The target is the ATP-cone domain of the transcriptional repressor NrdR from Syntrophotalea carbinolica.

Target sequence: PLIIKKDARRQPFDRKKVIGGIQRACEKRPVSIATIEKIVDTLERQLQESGEREIESKIIGQAVMDALHDLDQVAYVRFASVYRQFKDINE

Starting minibinder: GLEEKVEKILETFAEDAREFLRKKLKKLSKDQLEEFVKKFKKHKEKVEKKEGISEEEIIYELLEFIEDFLEEKGVKFQ

Folding the sequences together gives this model.
């Protein structure tokens, strides 16, 4: 599906950018790349199964924050501090 | 006061993070918290002067400073 950014631009889901953002938040944390990839696989599958043609990037960011909240609170704090205020996760 | 200065520092970060950080900073003694405020200000000024640094990387650098400071003082960040 296409991702609607804050500025109303549309772009396809960029798996590598989402993984990269999570990796930065997880730096020096005991979170494997395999775990991060599973989070993104699950999100990507959910987006495809939703049947929605266009999805707001804030939905993706919230899903990532929910996953990190359950996984590693430090990574959650880092991610929330940056992405809730400053960025679309699929930038 | 000291408490006001700490809350102003916390305004640097998204609201979701403030309560977590506040809880950790409350474990510091008054002397440690005064040291924190002074060193955070100095570190923030240094980070903001870095050539080519983005706003998001500034936030990550500031969080890393807080993490390191708390661990140095015996407060586990997680």
């Amino acid at each position: 599906p296409l991702i609607i950014k804050k500025d109303a631009r549309r772009q396809p889901f960029d798996r590598k950018k989402v993984i990269g953002g999570i990796q930065r938040a997880c730096e020096k944390r005991p979170v494997s790349i395999a775990t991060i990839e599973k989070i993104v696989d699950t999100l990507e599958r959910q987006l495809q199964e939703s049947g929605e043609r266009e999805i707001e990037s804030k939905i993706i960011g919230q899903a990532v924050m929910d996953a990190l909240h359950d996984l590693d609170q430090v990574a959650y704090v880092r991610f929330a501090s940056v992405y809730r205020q400053f960025k679309d996760i699929n930038e | 006061g000291l408490e006001e200065k700490v809350e102003k520092i916390l305004e640097t970060f998204a609201e979701d993070a403030r309560e977590f950080l506040r809880k950790k900073l409350k474990k510091l003694s008054k002397d440690q918290l005064e040291e924190f405020v002074k060193k955070f200000k100095k570190h923030k000024e240094k980070v903001e002067k870095k050539e080519g640094i983005s706003e998001e990387e500034i936030i990550y650098e500031l969080l890393e400073f807080i993490e390191d400071f708390l661990e140095e003082k015996g407060v586990k960040f997680q």

All structures and effects on binding described here are computed, and none has been measured.

What happens if the binder changes Y to L at position 60 and L to N at position 63? Both sit in its fourth helix, where Y60 rests against target R24, A25, R78 and V82, and L63 against target R78. The design comes out behind the start in the prediction and is dropped. L60 loses target A25, while N63 trades its packing for a hydrogen bond to target S81. Reduced nonpolar contact may be the cost.

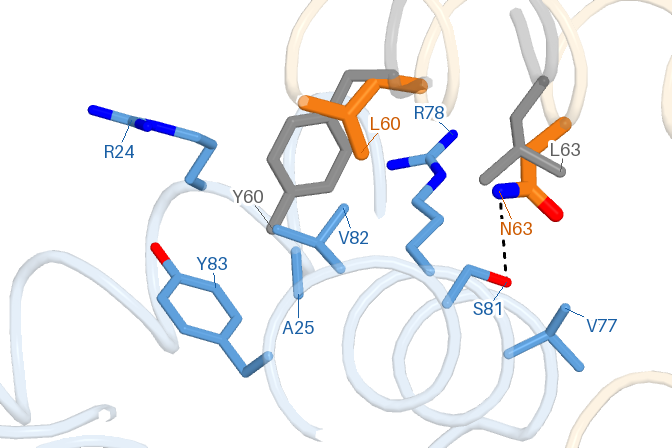
Y to L at position 60 and L to N at position 63 near target R24, R78 and S81, with old side chains gray, new ones orange and target residues blue. Only one of the repeated predictions is pictured each time, with dashes for its possible hydrogen bonds; the text goes by what most predictions agree on, which may be fewer bonds.

How about A to N at position 14 and E to R at position 67? The binder's loop residue A14 touches target S81 and Q85, and its E67, in the fourth helix, forms a salt bridge with target R78. Computed binding goes down, so the starting design stays. The modeled arrangement is too uncertain for contacts to explain why.

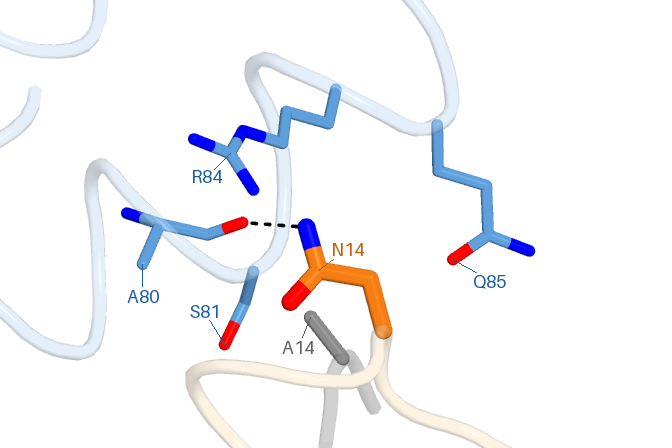
A to N at position 14, near target S81 and Q85.

What follows from E to D at position 57 and E to I at position 67? These fourth-helix glutamates pair with target R24 and R78, respectively. The changes are predicted to be advantageous, and both carry forward. D57 keeps its salt bridge, while I67 grazes target V74 and V77. A nonpolar side chain plausibly suits those valines, though neither change is tested alone.

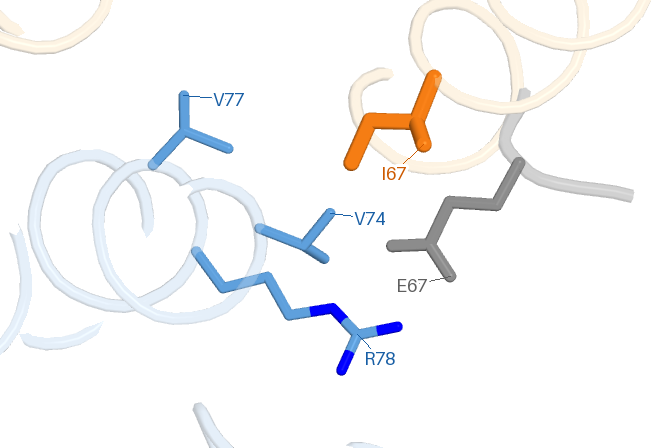
E to I at position 67, beside target V74, V77 and R78.

What about T to I at position 12, A to G at position 14 and L to I at position 63? In the best design so far, first-helix T12 has no lasting contact, A14 brushes target A80, and L63 lies against target V77 and R78. Computed binding goes up, and all three changes are kept. I12 grazes target F86, I63 adds contact with target S81, and G14 forms a backbone-to-backbone hydrogen bond with that serine. Lacking a side chain, glycine may let the loop settle closer, but the credit cannot be divided.

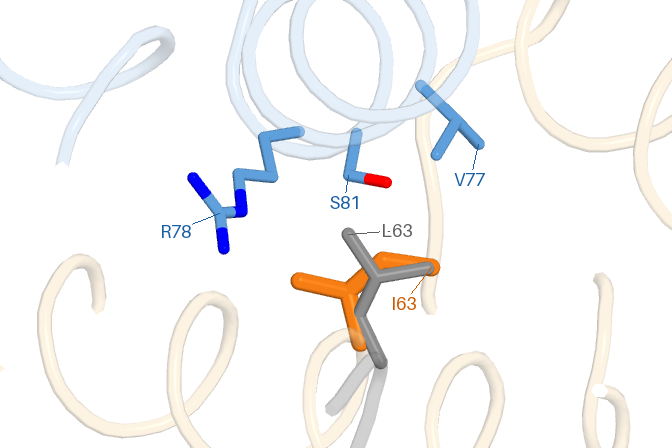
L to I at position 63, with target V77, R78 and S81.

How does the binder respond to E to K at position 56 and D to E at position 57? Both acids form salt bridges with target R24, and E56 also pairs with target K87. The changes are predicted to be tolerated, without a gain, and are not kept. E57 has no steady partner, but K56 lies along target V82 and F86 and hydrogen bonds to the backbone of target I89. These contacts may offset the lost charge pairs.

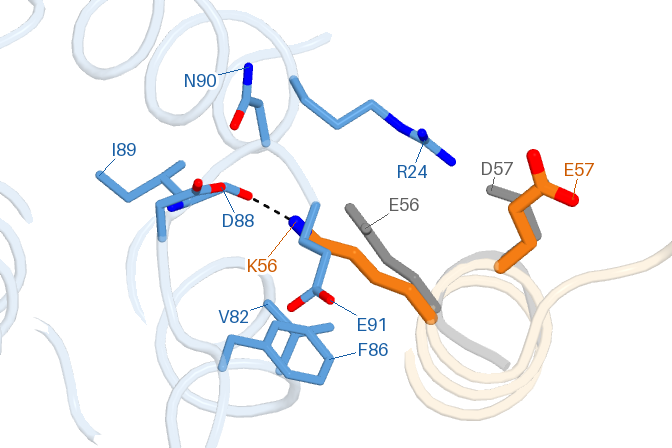
E to K at position 56 and D to E at position 57, near target R24, V82, F86 and I89.

What comes of I to E at position 59 and I to L at position 63? On the binder's fourth helix, I59 nestles against target S81, V82 and F86, and I63 against target V77, R78 and S81. This design falls far behind in the prediction and is discarded. E59 loses target V82, L63 loses target S81, and binder G14 no longer bonds to that serine. Placing a charge in nonpolar surroundings is probably costly, since it must shed water.

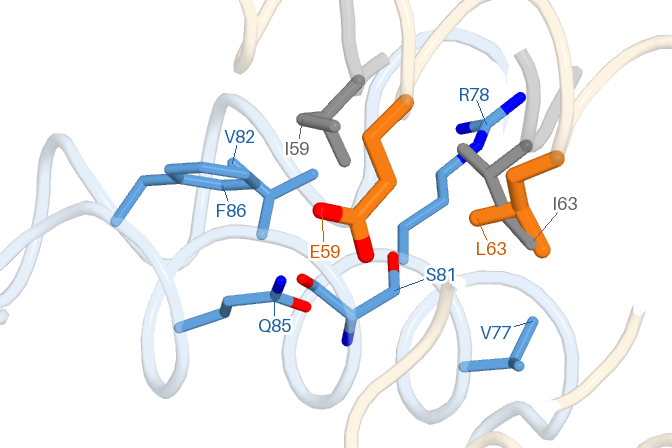
I to E at position 59 and I to L at position 63, with target V77, S81, V82 and F86.

What if the changes are A to G at position 17, Y to S at position 60 and Q to N at position 78? The binder's second-helix A17 contacts target A80 and S81, its Y60 covers target R24, R78 and V82, and its terminal Q78 touches and hydrogen bonds to target Q73. Computed binding goes down, and none is retained. G17 and S60 make only glancing contacts, while N78 keeps part of the bonding to target Q73. Thinner packing at several sites may add up.

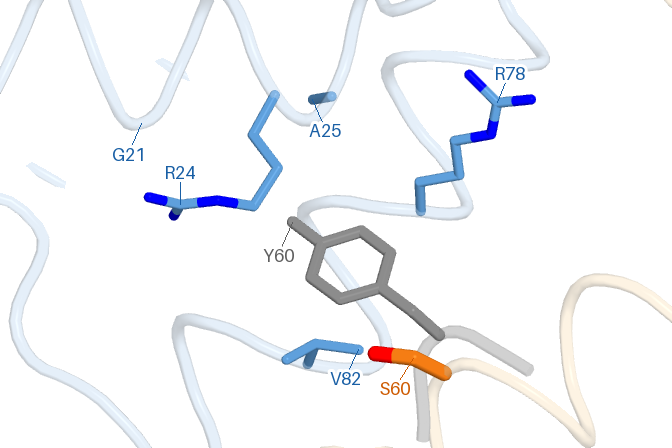
Y to S at position 60, near target R24, R78 and V82.

And if A to G at position 17 and Y to S at position 60 come with D to N at position 16 instead? Binder A17 and Y60 start with the same contacts, while its D16 touches target M65 and pairs with target R84. The prediction is about level, so the best design so far stands. N16 still meets target M65, and G17 and S60 again only skim the surface. The contacts do not readily explain this tolerance, but the tyrosine appears replaceable in some combinations.

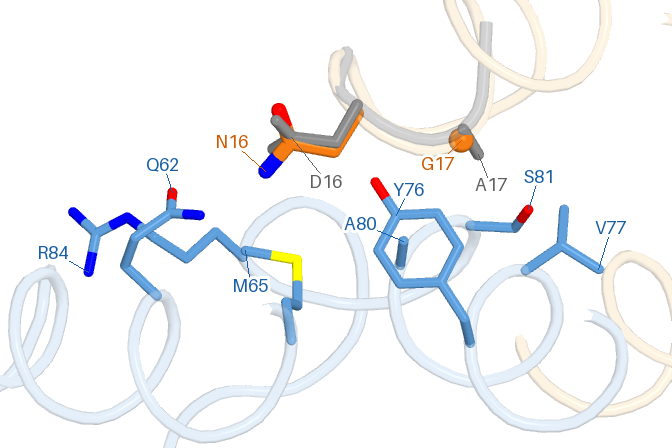
D to N at position 16 and A to G at position 17, with target M65, A80, S81 and R84.

What is the effect of G to P at position 14, D to E at position 57 and I to E at position 67? Binder G14 bonds to the backbone of target S81, D57 pairs with target R24, and I67 sits against target V74 and V77. The set is predicted to be severely damaging and is rejected. E57 keeps the salt bridge, and E67 pairs with target R29 and R78. P14 touches target S81 and Q85, but proline has no backbone NH to donate. The added charge pairs seem unable to compensate for the altered loop and lost valine contacts.

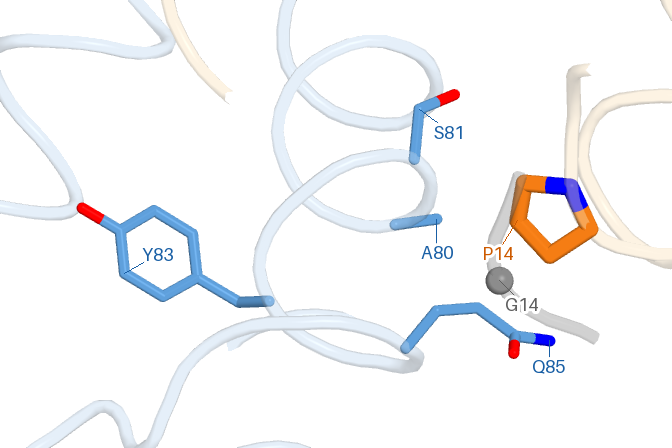
G to P at position 14, beside target S81 and Q85.

Where do I to S at position 12, L to F at position 21 and E to Y at position 64 lead? The binder's I12 grazes target F86, its second-helix L21 meets target V77, and its fourth-helix E64 pairs with target R78. Computed binding drops sharply, and the changes are set aside. S12 has no lasting contact, F21 stays on target V77, and Y64 leans on target R78 while hydrogen bonding to target E27. Binder F13 and G14 lose their contacts with target S81, suggesting that the bulkier rings shift the fit.

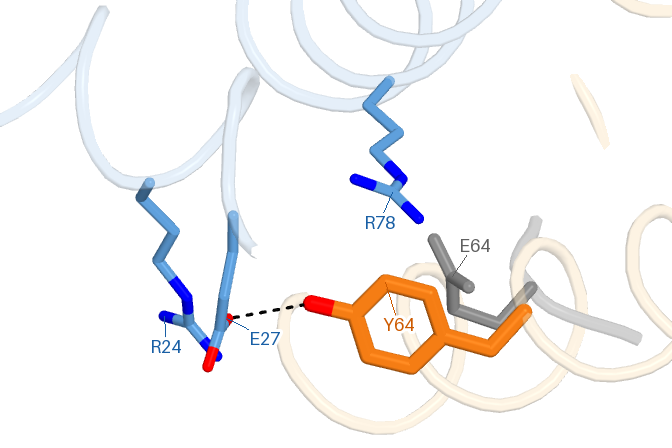
E to Y at position 64, with target R24, E27 and R78.

How does a design fare with E to K at position 51, Y to L at position 60 and I to N at position 63? The binder's loop residue E51 has no steady target partner, while its Y60 and I63 together cover target R24, V77, R78, S81 and V82. It comes out behind in the prediction and is not adopted. K51 remains unengaged, L60 loses target R24, and N63 exchanges packing for a hydrogen bond to target S81. As in the first design, trimming both side chains probably sacrifices useful contact.

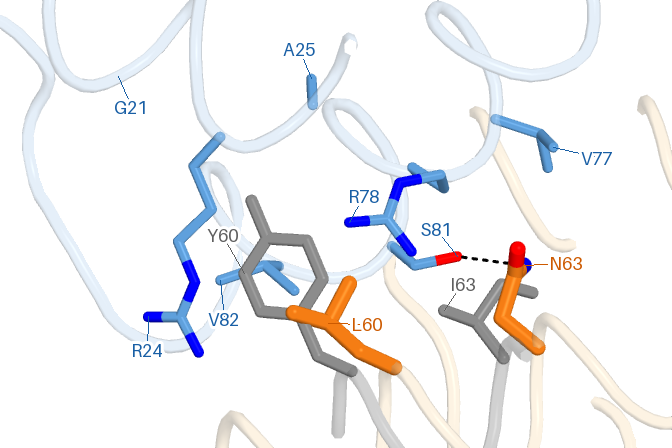
Y to L at position 60 and I to N at position 63, near target R24, R78, S81 and V82.

What do E to M at position 56 and I to Q at position 63 do? Binder E56 pairs with target R24 and K87, and I63 contacts target V77, R78 and S81. Together they are predicted to be highly damaging, so neither stays. M56 touches target K87 but cannot form salt bridges, and Q63 loses target V77. A long polar side chain may fit poorly there, although the two effects cannot be separated.

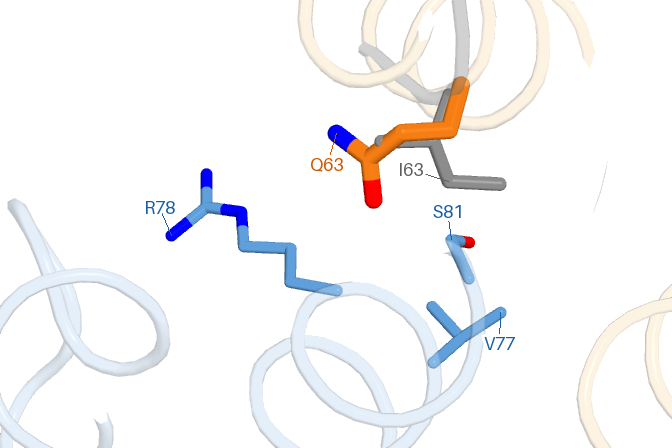
I to Q at position 63, beside target V77, R78 and S81.

What about D to N at position 16 with I to N at position 63? Binder D16 engages target M65 and R84, and I63 again starts against target V77, R78 and S81. Computed binding is essentially unchanged, and the best design so far remains. N16 retains only target M65, while N63 touches target S81 and hydrogen bonds to the backbone of target V77. A compact polar residue may be acceptable here when binder Y60 is still present.

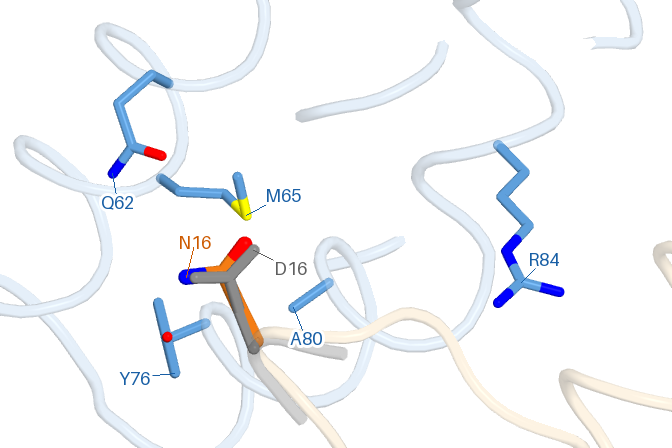
D to N at position 16, near target M65 and R84.

What results from I to K at position 12 and I to Q at position 59? Binder I12 brushes target F86, and I59 rests on target S81, V82 and F86. The pair is predicted to be tolerated but brings no gain and is left out. K12 makes only light contact. Q59 stays against target V82 and F86 and hydrogen bonds to the backbone of target S81, although binder G14 loses its own bond there. Compared with the earlier glutamate, this suggests that position 59 accepts polarity more readily than negative charge.

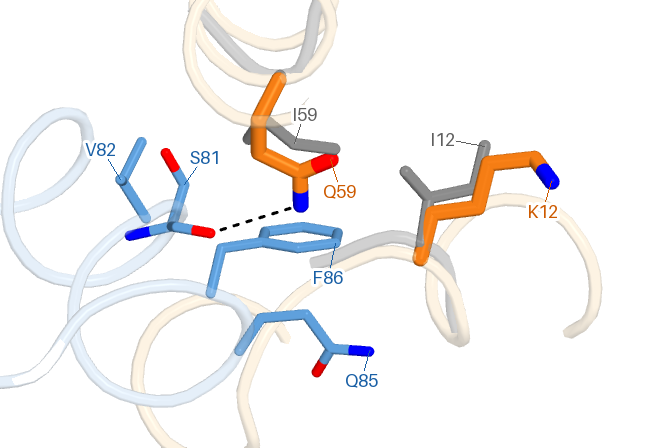
I to Q at position 59 and I to K at position 12, with target S81, V82, Q85 and F86.

How do E to K at position 11 and E to P at position 15 play out? The binder's first-helix E11 just reaches target Q85, and its E15, at the start of the second helix, has no steady contact. The design comes out slightly ahead in the prediction, and both changes carry forward. The K11 backbone hydrogen bonds to target Q85 and P15 grazes target Y83, while binder D16 loses its salt bridge to target R84. Proline often suits the start of a helix and may steady this region.

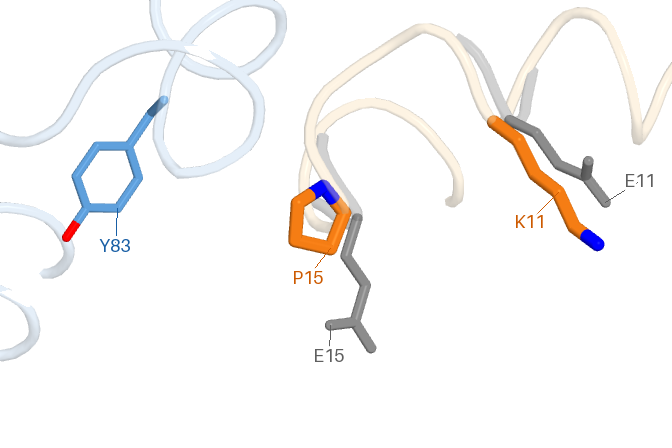
E to K at position 11 and E to P at position 15, with target Y83.

What happens with G to L at position 14, F to T at position 20 and Y to Q at position 60? The binder's G14 bonds to target S81, its second-helix F20 spans target Q73, Y76 and V77, and its Y60 covers target R24, R78 and V82. Computed binding goes down steeply, and the changes are dropped. L14 contacts target A80, R84 and Q85 without the backbone bond, T20 reaches only target V77, and Q60 skims target E27 and V82. Removing two rings while crowding the loop likely loosens the fit.

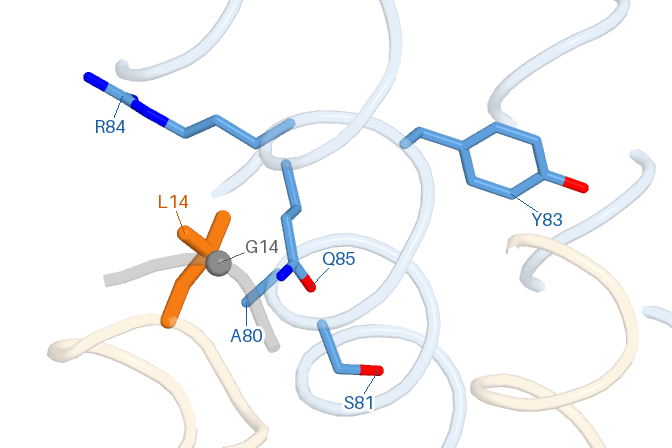
G to L at position 14, near target A80, S81, R84 and Q85.

The best design overall carries K11, I12, G14, P15, D57, I63 and I67. It comes out far ahead of the start in the prediction, with a confidently modeled interface.

Final sequence: GLEEKVEKILKIFGPDAREFLRKKLKKLSKDQLEEFVKKFKKHKEKVEKKEGISEEDIIYELIEFIIDFLEEKGVKFQ

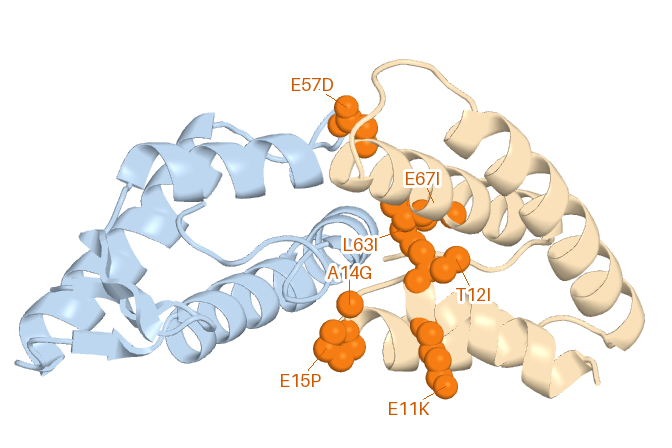
The whole final complex, with the target pale blue, the binder pale orange and side chains that differ from the start as orange spheres.

The predictions favor a binder that covers the target surface from Q73 to F86 with closely fitting, mostly nonpolar side chains. Binder I59, I63 and I67 cover target V74, V77, V82 and F86, flanked by aromatic rings at binder positions 20 and 60. Glycine is preferred at binder position 14, where its backbone meets target S81, and every design with a residue larger than alanine there falls behind. Acids at binder positions 56, 57 and 64 complement target R24, K87 and R78, though some of these salt bridges appear replaceable.

Neutral polar residues that find a hydrogen bond, such as binder Q59 or N63, can be tolerated. The predictions argue against negative charge at binder position 59, either charge at 67, and trimming several packing residues at once. Because every design combines changes, these preferences are inferences about each position's contribution.